The target is a Microbacteriaceae protein containing a tetracycline repressor-like C-terminal domain. The site is a largely acidic patch of helices and adjoining loops, with a few hydrophobic side chains among the charges.

Target sequence: MSKAAGTSSGRPRDKSIDEALKRAFEGLAIDSEIRSISMKDLITRAGTNRDAFYRRYNSLGHFLVDVAVHRYALDPASDTGTLLGDIESVVQDQVDMYTDGVCRELIPLLLDASAKDDVVAELFASQFIHPQRESCRRMLQRAVDRGEIEPPEDAEYVIDLLYGPLLLRAALPGEAPITEKIVRQSARTAMRELGAALPEDARA

The starting binder is a 115-residue nanobody: QLQLVESGGGLVQAGGSMRLSCAASRNVVKYYVGWHRQAPGKQRELVAKIKDGSTDYADSVKGRFTISRDNTKNTVYLQMNSLKVEDTAVYYCAAFRFQNHWIYWGQGTQVTVSS

Co-folded model of the target and the binder:
Amino acid sequence: MSKAAGTSSGRPRDKSIDEALKRAFEGLAIDSEIRSISMKDLITRAGTNRDAFYRRYNSLGHFLVDVAVHRYALDPASDTGTLLGDIESVVQDQVDMYTDGVCRELIPLLLDASAKDDVVAELFASQFIHPQRESCRRMLQRAVDRGEIEPPEDAEYVIDLLYGPLLLRAALPGEAPITEKIVRQSARTAMRELGAALPEDARA
Amino acid sequence: QLQLVESGGGLVQAGGSMRLSCAASRNVVKYYVGWHRQAPGKQRELVAKIKDGSTDYADSVKGRFTISRDNTKNTVYLQMNSLKVEDTAVYYCAAFRFQNHWIYWGQGTQVTVSS
């Protein structure tokens, strides 16, 4: 350890430990199919200990939420000037995310952790799920403001249509692959549900 | 999926110049697009990346390499000047959307700098 004890900077913890833990998880995800993750394996691979872990995270599930946020949190959805362009951008972001092999291992672990621990469920919802859905609500509002659609009767159902098919294909075994074809399919379905006009090139 | 195809590699003498092209199968405006290289026996390293007009370069190539893009052609370029023998590598185009964990890769193009 090259740093002197009792640093005067007032920094409560070293970001390098957080990065080491995340690299360890990514390595475990790549090296083997993870059906469950061991705290021992994680801290050993990161070169740290339980005390350092629990100083940063309340649980393994909390850590998994932080991995998801750090790795996949997006800037606000692009404003392409059209509803169709914006929807395609949202769906394409999900295709990109699920193309990442770490994501394929992480999502089942997060779902399991959320089912077992209400605190983890709330963190996952508030830090990852809700911000994405709010971005979609703003997207729909922009389309209303532009006059492309009337305010939707059930905006949440429309948002479900953008995420649902991809989650299904990512989480369930033996399903059709996630390809960019789903971007146009999901966009067309959402546009129809919203009563929006489809441009000629999008119909192809 | 997003396809990336590199071209422009080949043999060049030290001190020379070469321009690599990376043609994308669709619009990549929202992506970081970058050039990586892998010399024999070494790990792949990021050489240059571009997003929203912002560019970033490895220290070893600053002032010699310039990354640019033409969104109307869905193409990203790497202009390599003052080439050195140590620039010899396979150069890969890659695109990444999230925090630098690249998702899409080209097949690579060989650049060989001879003295």
């Amino acid at each position: 350890m090259s740093k002197a004890a009792g640093t005067s900077s007032g920094r409560p913890r070293d970001k390098s430990i957080d990065e080491a833990l995340k690299r360890a998880f990514e390595g475990l995800a790549i090296d083997s199919e993870i059906r469950s993750i061991s705290m021992k394996d994680l801290i050993t691979r990161a070169g740290t200990n339980r005390d350092a872990f629990y100083r940063r995270y309340n649980s393994l599930g909390h850590f998994l939420v932080d991995v998801a946020v750090h790795r996949y949190a997006l800037d606000p959805a692009s404003d392409t000037g059209t509803l169709l362009g914006d929807i395609e951008s949202v769906v394409q972001d999900q295709v990109d995310m699920y193309t990442d092999g770490v994501c394929r291992e992480l999502i089942p672990l997060l779902l399991d952790a959320s089912a077992k621990d209400d605190v983890v469920a709330e963190l996952f919802a508030s830090q990852f799920i809700h911000p994405q859905r709010e971005s979609c609500r703003r997207m729909l509002q922009r389309a209303v403001d532009r006059g492309e659609i009337e305010p939707p009767e059930d905006a949440e159902y429309v948002i479900d249509l953008l995420y649902g098919p991809l989650l299904l294909r990512a989480a369930l075994p033996g399903e059709a692959p996630i390809t960019e074809k789903i971007v146009r399919q999901s966009a067309r379905t959402a546009m129809r549900e919203l009563g929006a006009a489809l441009p000629e090139d999008a119909r192809a | 999926q997003l396809q990336l195809v590199e071209s422009g590699g080949g043999l060049v003498q030290a001190g020379g110049s070469m321009r690599l092209s990376c043609a994308a199968s669709r619009n990549v405006v929202k992506y970081y697009v970058g050039w990586h290289r892998q010399a024999p026996g070494k790990q792949r390293e990021l050489v240059a990346k571009i997003k929203d007009g912002s560019t970033d370069y490895a220290d070893s190539v600053k002032g010699r390499f310039t990354i640019s893009r033409d969104n109307t052609k869905n193409t990203v370029y790497l202009q390599m000047n003052s080439l050195k023998v140590e620039d010899t590598a396979v150069y890969y185009c890659a695109a990444f959307r999230f925090q630098n964990h690249w998702i899409y890769w080209g097949q690579g193009t060989q650049v060989t700098v001879s003295s």

All structures and binding outcomes here are computed, with no affinity measurements behind them. Numbering is sequential along each chain and follows no antibody scheme.

On the target, H70, R71 and Y72 lead into a loop running from A73 to A77. Alongside lies a helix carrying S89, Q92, D93, D96, M97 and T99, followed by D100, and the stretch from I178 to E180 completes the site. The starting nanobody, our initial running best, meets this surface mostly through CDR1 and CDR3.

The binder with R26N, in CDR1, is predicted to be a weaker hit than the running best. The arginine lies against target Q92 and forms a salt bridge with E180. Asparagine is shorter and neutral, so it probably cannot maintain that pairing, although this design gives no reliable pose to check.

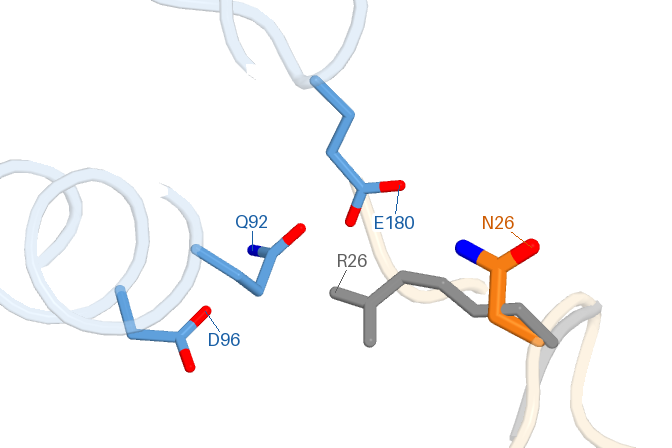
R26N laid onto the earlier pose near target Q92, D96 and E180, with the old side chain gray, the new one orange and target residues blue. Dashes in these pictures mark polar contacts in a single prediction; the discussion ignores those that don't recur across predictions.

Predicted affinity after R26Y is reduced. The tyrosine's placement is uncertain, but since a large neutral residue falls short just as a small one does, the arginine's charge probably matters. R26 stays.

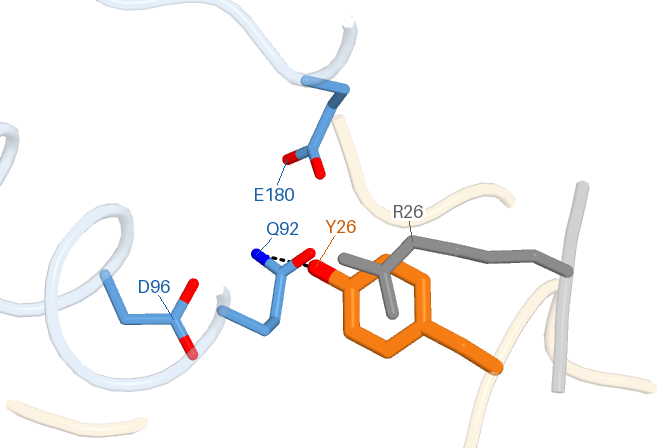
R26Y beside target Q92, D96 and E180.

For the binder carrying R97Y and H101E in CDR3, modelled association is disfavored relative to the running best. Binder R97 pairs with target D93 and touches L74 and D96, while binder H101 rests against target R71. The new contacts are unresolved. Removing a positive charge and adding a negative one plausibly suits this acidic site poorly, but the two effects cannot be separated.

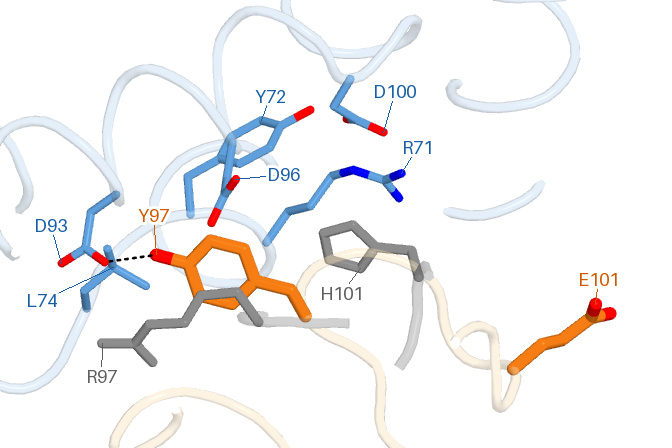
R97Y and H101E with target R71, L74, D93 and D96.

The F98I variant is predicted to bind less tightly than the running best. This CDR3 phenylalanine sits among target Y72, L74, D96 and M97, the most hydrophobic part of the site. No dependable complex emerges with isoleucine, whose branch near the backbone may be the wrong shape for that space.

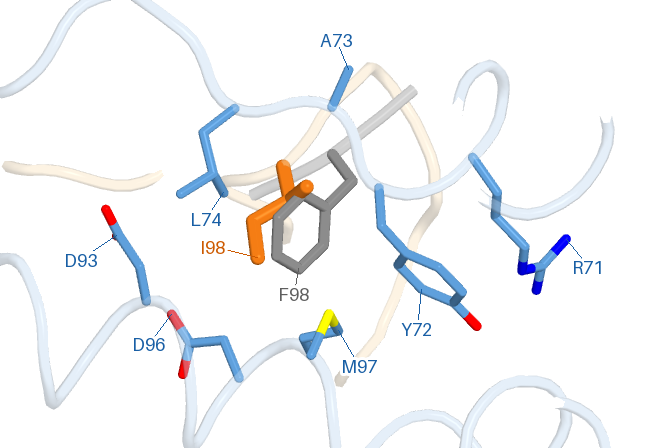
F98I among target Y72, L74, D96 and M97.

If F96R is made in CDR3, the binder is expected to bind better. Neither side chain holds a steady target contact here, so direct contacts don't explain the gain, though extra positive charge may help near an acidic surface. Elsewhere, binder Q1 gains a hydrogen bond to target T99, and binder N100 settles against target H70 and bonds to its backbone. F96R is carried forward.

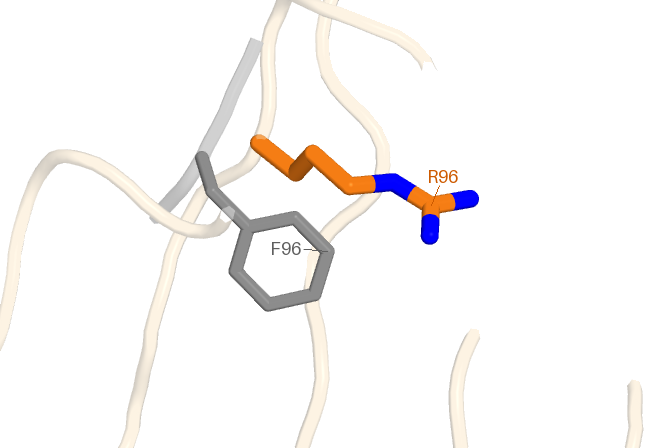
F96R, with no target residue close enough to draw.

With F98M on the binder, computed binding goes up against the running best. Methionine keeps the contacts with target Y72, D96 and M97 and gives up L74. Its flexible, unbranched chain may adapt where isoleucine cannot. Binder Y32 gains a hydrogen bond to target D75, and R97 takes over from K30 in bonding to the target's S89 backbone, while binder R26 loses target Q92 and D96. The running best now carries F96R and F98M.

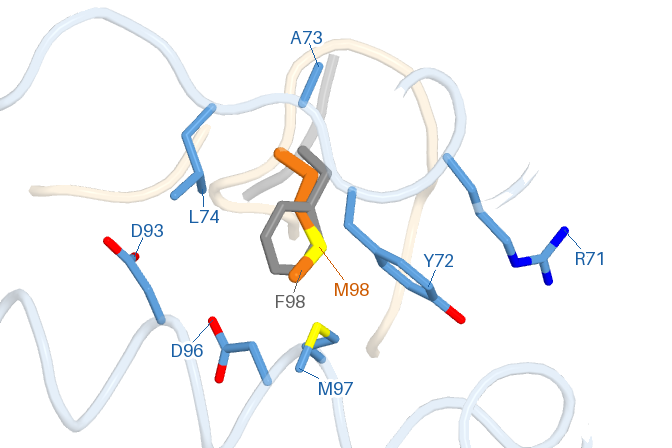
F98M with target Y72, L74, D96 and M97.

The binder with N100T and Y104M, both in CDR3, is predicted to be a far weaker hit. Binder N100 hydrogen bonds to the target's H70 backbone, and Y104 bonds to target D96 while leaning on it and T99. The design cannot be placed reliably. Methionine lacks the hydroxyl for the D96 bond, a plausible cost, but the threonine could contribute too.

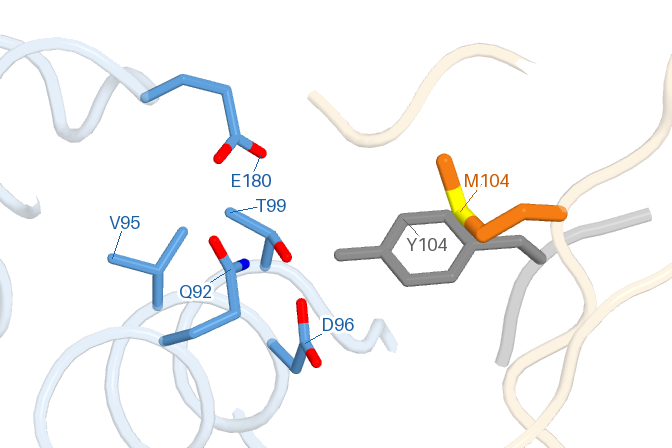
Y104M near target Q92, D96 and T99.

Predicted affinity after M98F and H101N is improved. The restored phenylalanine reaches target A73 and L74 as well as Y72, D96 and M97. Binder N101 stays against target R71 but trades the histidine's hydrogen bond to that residue for one to D100. Binder R26 and K30 regain their links to target D96 and S89, while the losses include the salt bridge from binder K51 to target D75.

Because methionine outranked phenylalanine earlier, it is tempting to credit N101, but the replacements arrive together and may depend on each other. The running best becomes the starting sequence plus F96R and H101N.

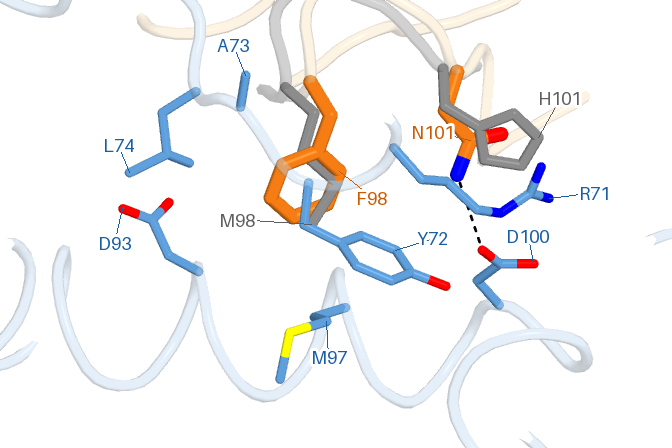
M98F and H101N with target R71, Y72, A73, L74, M97 and D100.

For the binder carrying F98L and Q99L, modelled association is strongly disfavored. L98 touches only target Y72 and L74, losing A73, D96 and M97. Next along CDR3, L99 preserves the backbone hydrogen bond with target A73, but its hydrocarbon side chain cannot reproduce glutamine's bond to the L74 backbone. Both the thinner packing and the missing polar contact may count.

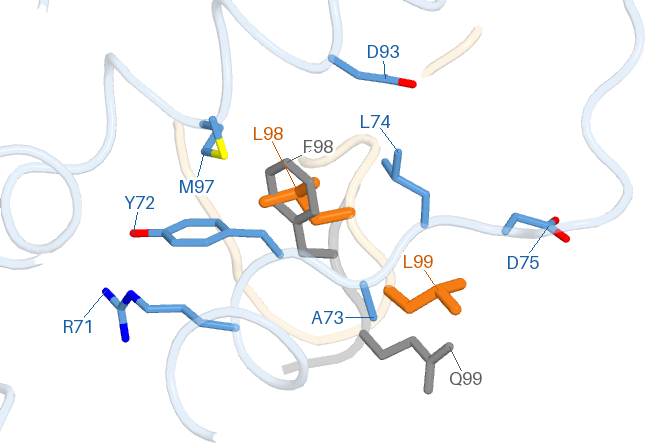
F98L and Q99L beside target Y72, A73, L74, D75 and M97.

The variant with R26N and R97N is predicted to bind far less tightly than the running best. Binder R26 forms salt bridges with target D96 and E180, whereas N26 only grazes E180. Binder R97 pairs with target D93 and hydrogen bonds to the D75 backbone, joining helix and loop. N97 bonds to D93 and D96 but lets go of the loop. Those neutral hydrogen bonds appear to be a poor exchange for the arginines' charge and reach.

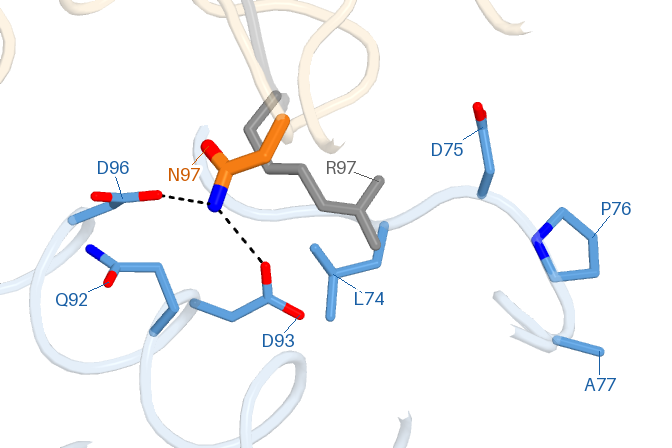
R97N with target L74, D75, D93 and D96.

If F98L is made alone, the binder is expected to bind much worse. There is no trustworthy pose, but this shows that leucine here hurts the prediction even without Q99L. It probably cannot span the gap from the target's A73 and L74 to D96 and M97 as the ring does.

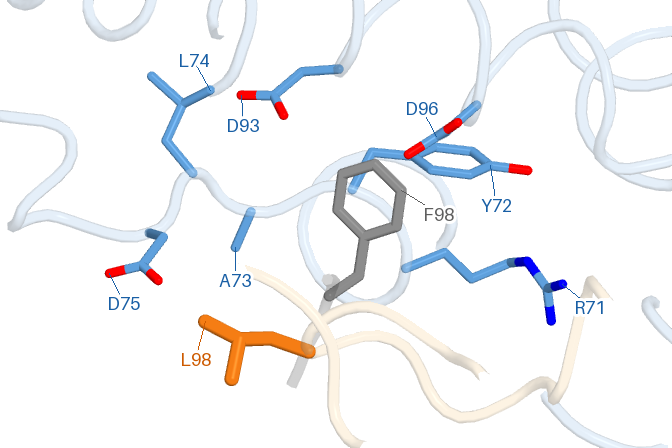
F98L among target Y72, A73, L74 and D96.

With Q99H, computed binding goes sharply down. Glutamine lies along target A73 and D75, with hydrogen bonds to the A73 and L74 backbone. Histidine makes only glancing contact with H70 and R71. Binder K51, R96 and R97 also lose bonds to the same target loop, suggesting that Q99 helps seat this whole edge of the interface.

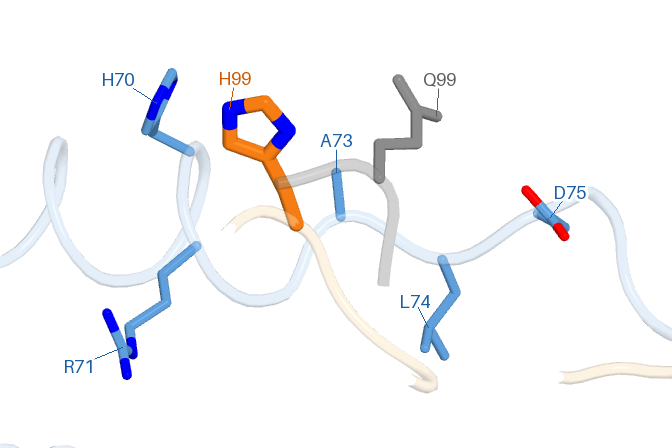
Q99H with target H70, R71, A73, L74 and D75.

The binder with F98I, now alongside F96R and H101N, is predicted to be a far weaker hit. Again the isoleucine cannot be located with confidence. Its failure in both backgrounds suggests that the patch around target Y72, L74 and M97 needs a particular shape as well as hydrophobicity.

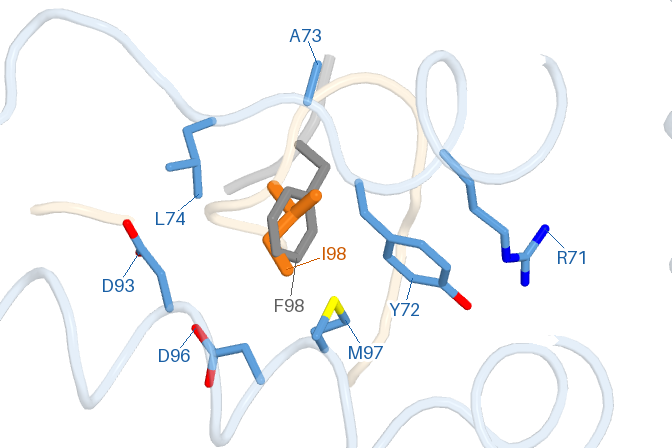
F98I near target Y72, A73, L74 and M97.

Predicted affinity after R96Y and W102F, both in CDR3, is greatly reduced. In the running best, binder R96 has a salt bridge to target D75, while tyrosine finds no lasting partner. Neither residue at 102 makes steady target contact. The pose shifts, and binder Q1 and R26 lose contacts. Loss of the charge is a plausible cause, though W102 might also support the shape of CDR3.

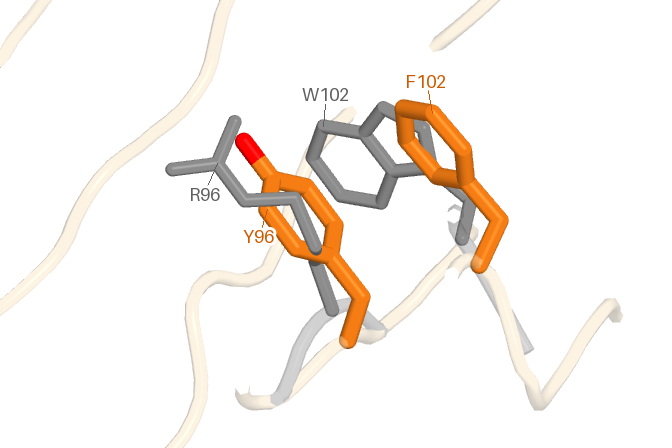
R96Y and W102F, with the old binder laid onto the new pose and no target residue near enough to draw.

For the binder carrying F98Y, modelled association is strongly disfavored. Tyrosine retains target Y72, L74, D96 and M97, loses A73 and adds a hydrogen bond to the D93 backbone. Meanwhile, binder R26, Y32 and K51 lose their respective contacts with target D96, D75 and P76. Accommodating the hydroxyl may disturb more than its new bond repays.

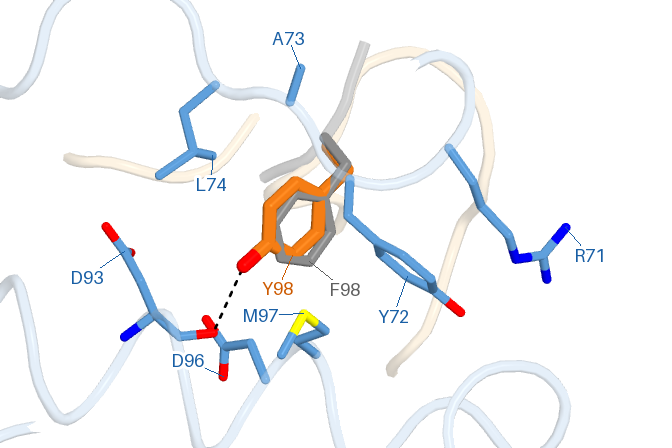
F98Y with target Y72, A73, L74, D93, D96 and M97.

The variant with F98E and N101D is predicted to bind far less tightly. It yields no reliable structure, but both replacements look chemically unfavorable. Glutamate puts a charge where the ring meets target Y72, L74 and M97. Aspartate replaces an amide bonded to target D100 with a group likely to repel it, despite nearby R71.

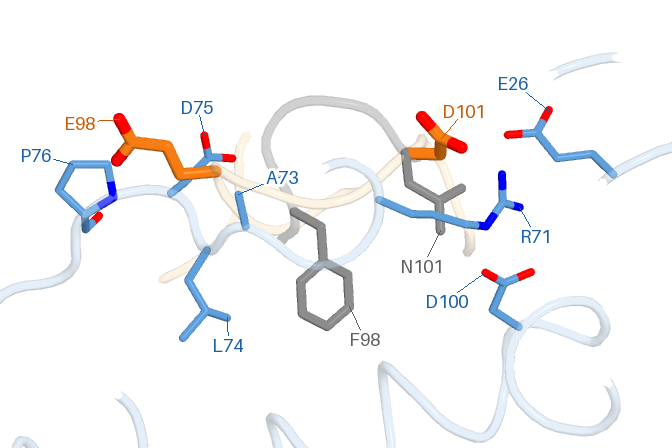
F98E and N101D laid onto the earlier pose, near target R71, L74, D75 and D100.

With Y31F in CDR1 and K51L in CDR2, computed binding falls steeply. Binder Y31 hydrogen bonds to target D96, and K51 to the target's P76 backbone. The new arrangement is uncertain, but each replacement removes a side-chain hydrogen bond donor, so either or both could be responsible.

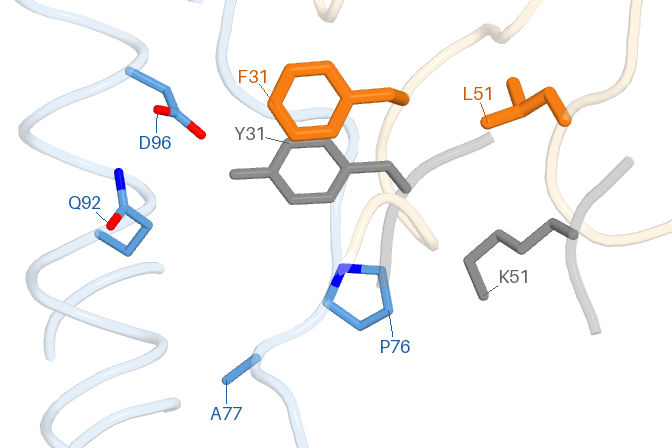
Y31F and K51L with target P76, A77, Q92 and D96.

The best design overall carries F96R and H101N, with position 98 back at its original phenylalanine. It is predicted to bind far better than the start, and confidence in its modelled interface is moderate.

Its sequence: QLQLVESGGGLVQAGGSMRLSCAASRNVVKYYVGWHRQAPGKQRELVAKIKDGSTDYADSVKGRFTISRDNTKNTVYLQMNSLKVEDTAVYYCAARRFQNNWIYWGQGTQVTVSS

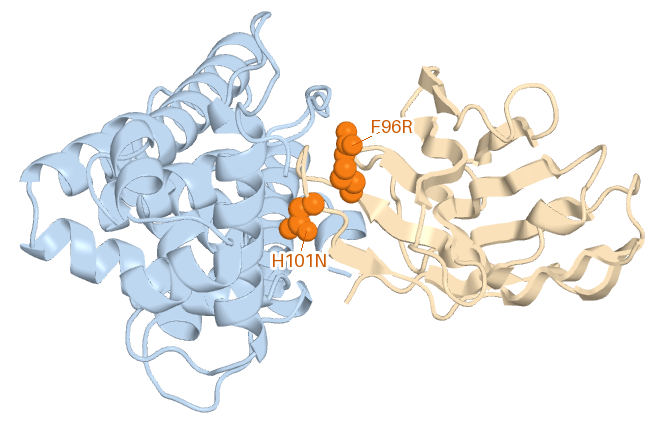
The whole complex, with the target pale blue, the binder pale orange and the F96R and H101N side chains as orange spheres.

Taken together, the predictions favor a binder that surrounds a hydrophobic contact with positive charges and hydrogen bond donors. At the center, binder position 98 wants phenylalanine against target Y72, L74 and M97, or methionine, which does better in the one background where it is tried alone. Around it, the favored design pairs binder R26 with target D96 and E180, K30 and R97 with target D93, and R96 with target D75.

Polar side chains complete that interface: binder Q99 follows the target's loop backbone, N100 and N101 bond to target H70 and D100, and Y31 and Y104 bond to target D96. Of these, only Q99 is tested on its own. The predictions argue against isoleucine, leucine or tyrosine at 98, histidine at 99 and neutral replacements for R26. With less certainty about individual residues, they also discourage removing the CDR3 arginines, stripping away hydrogen bond donors or adding acidic side chains opposite this already acidic site.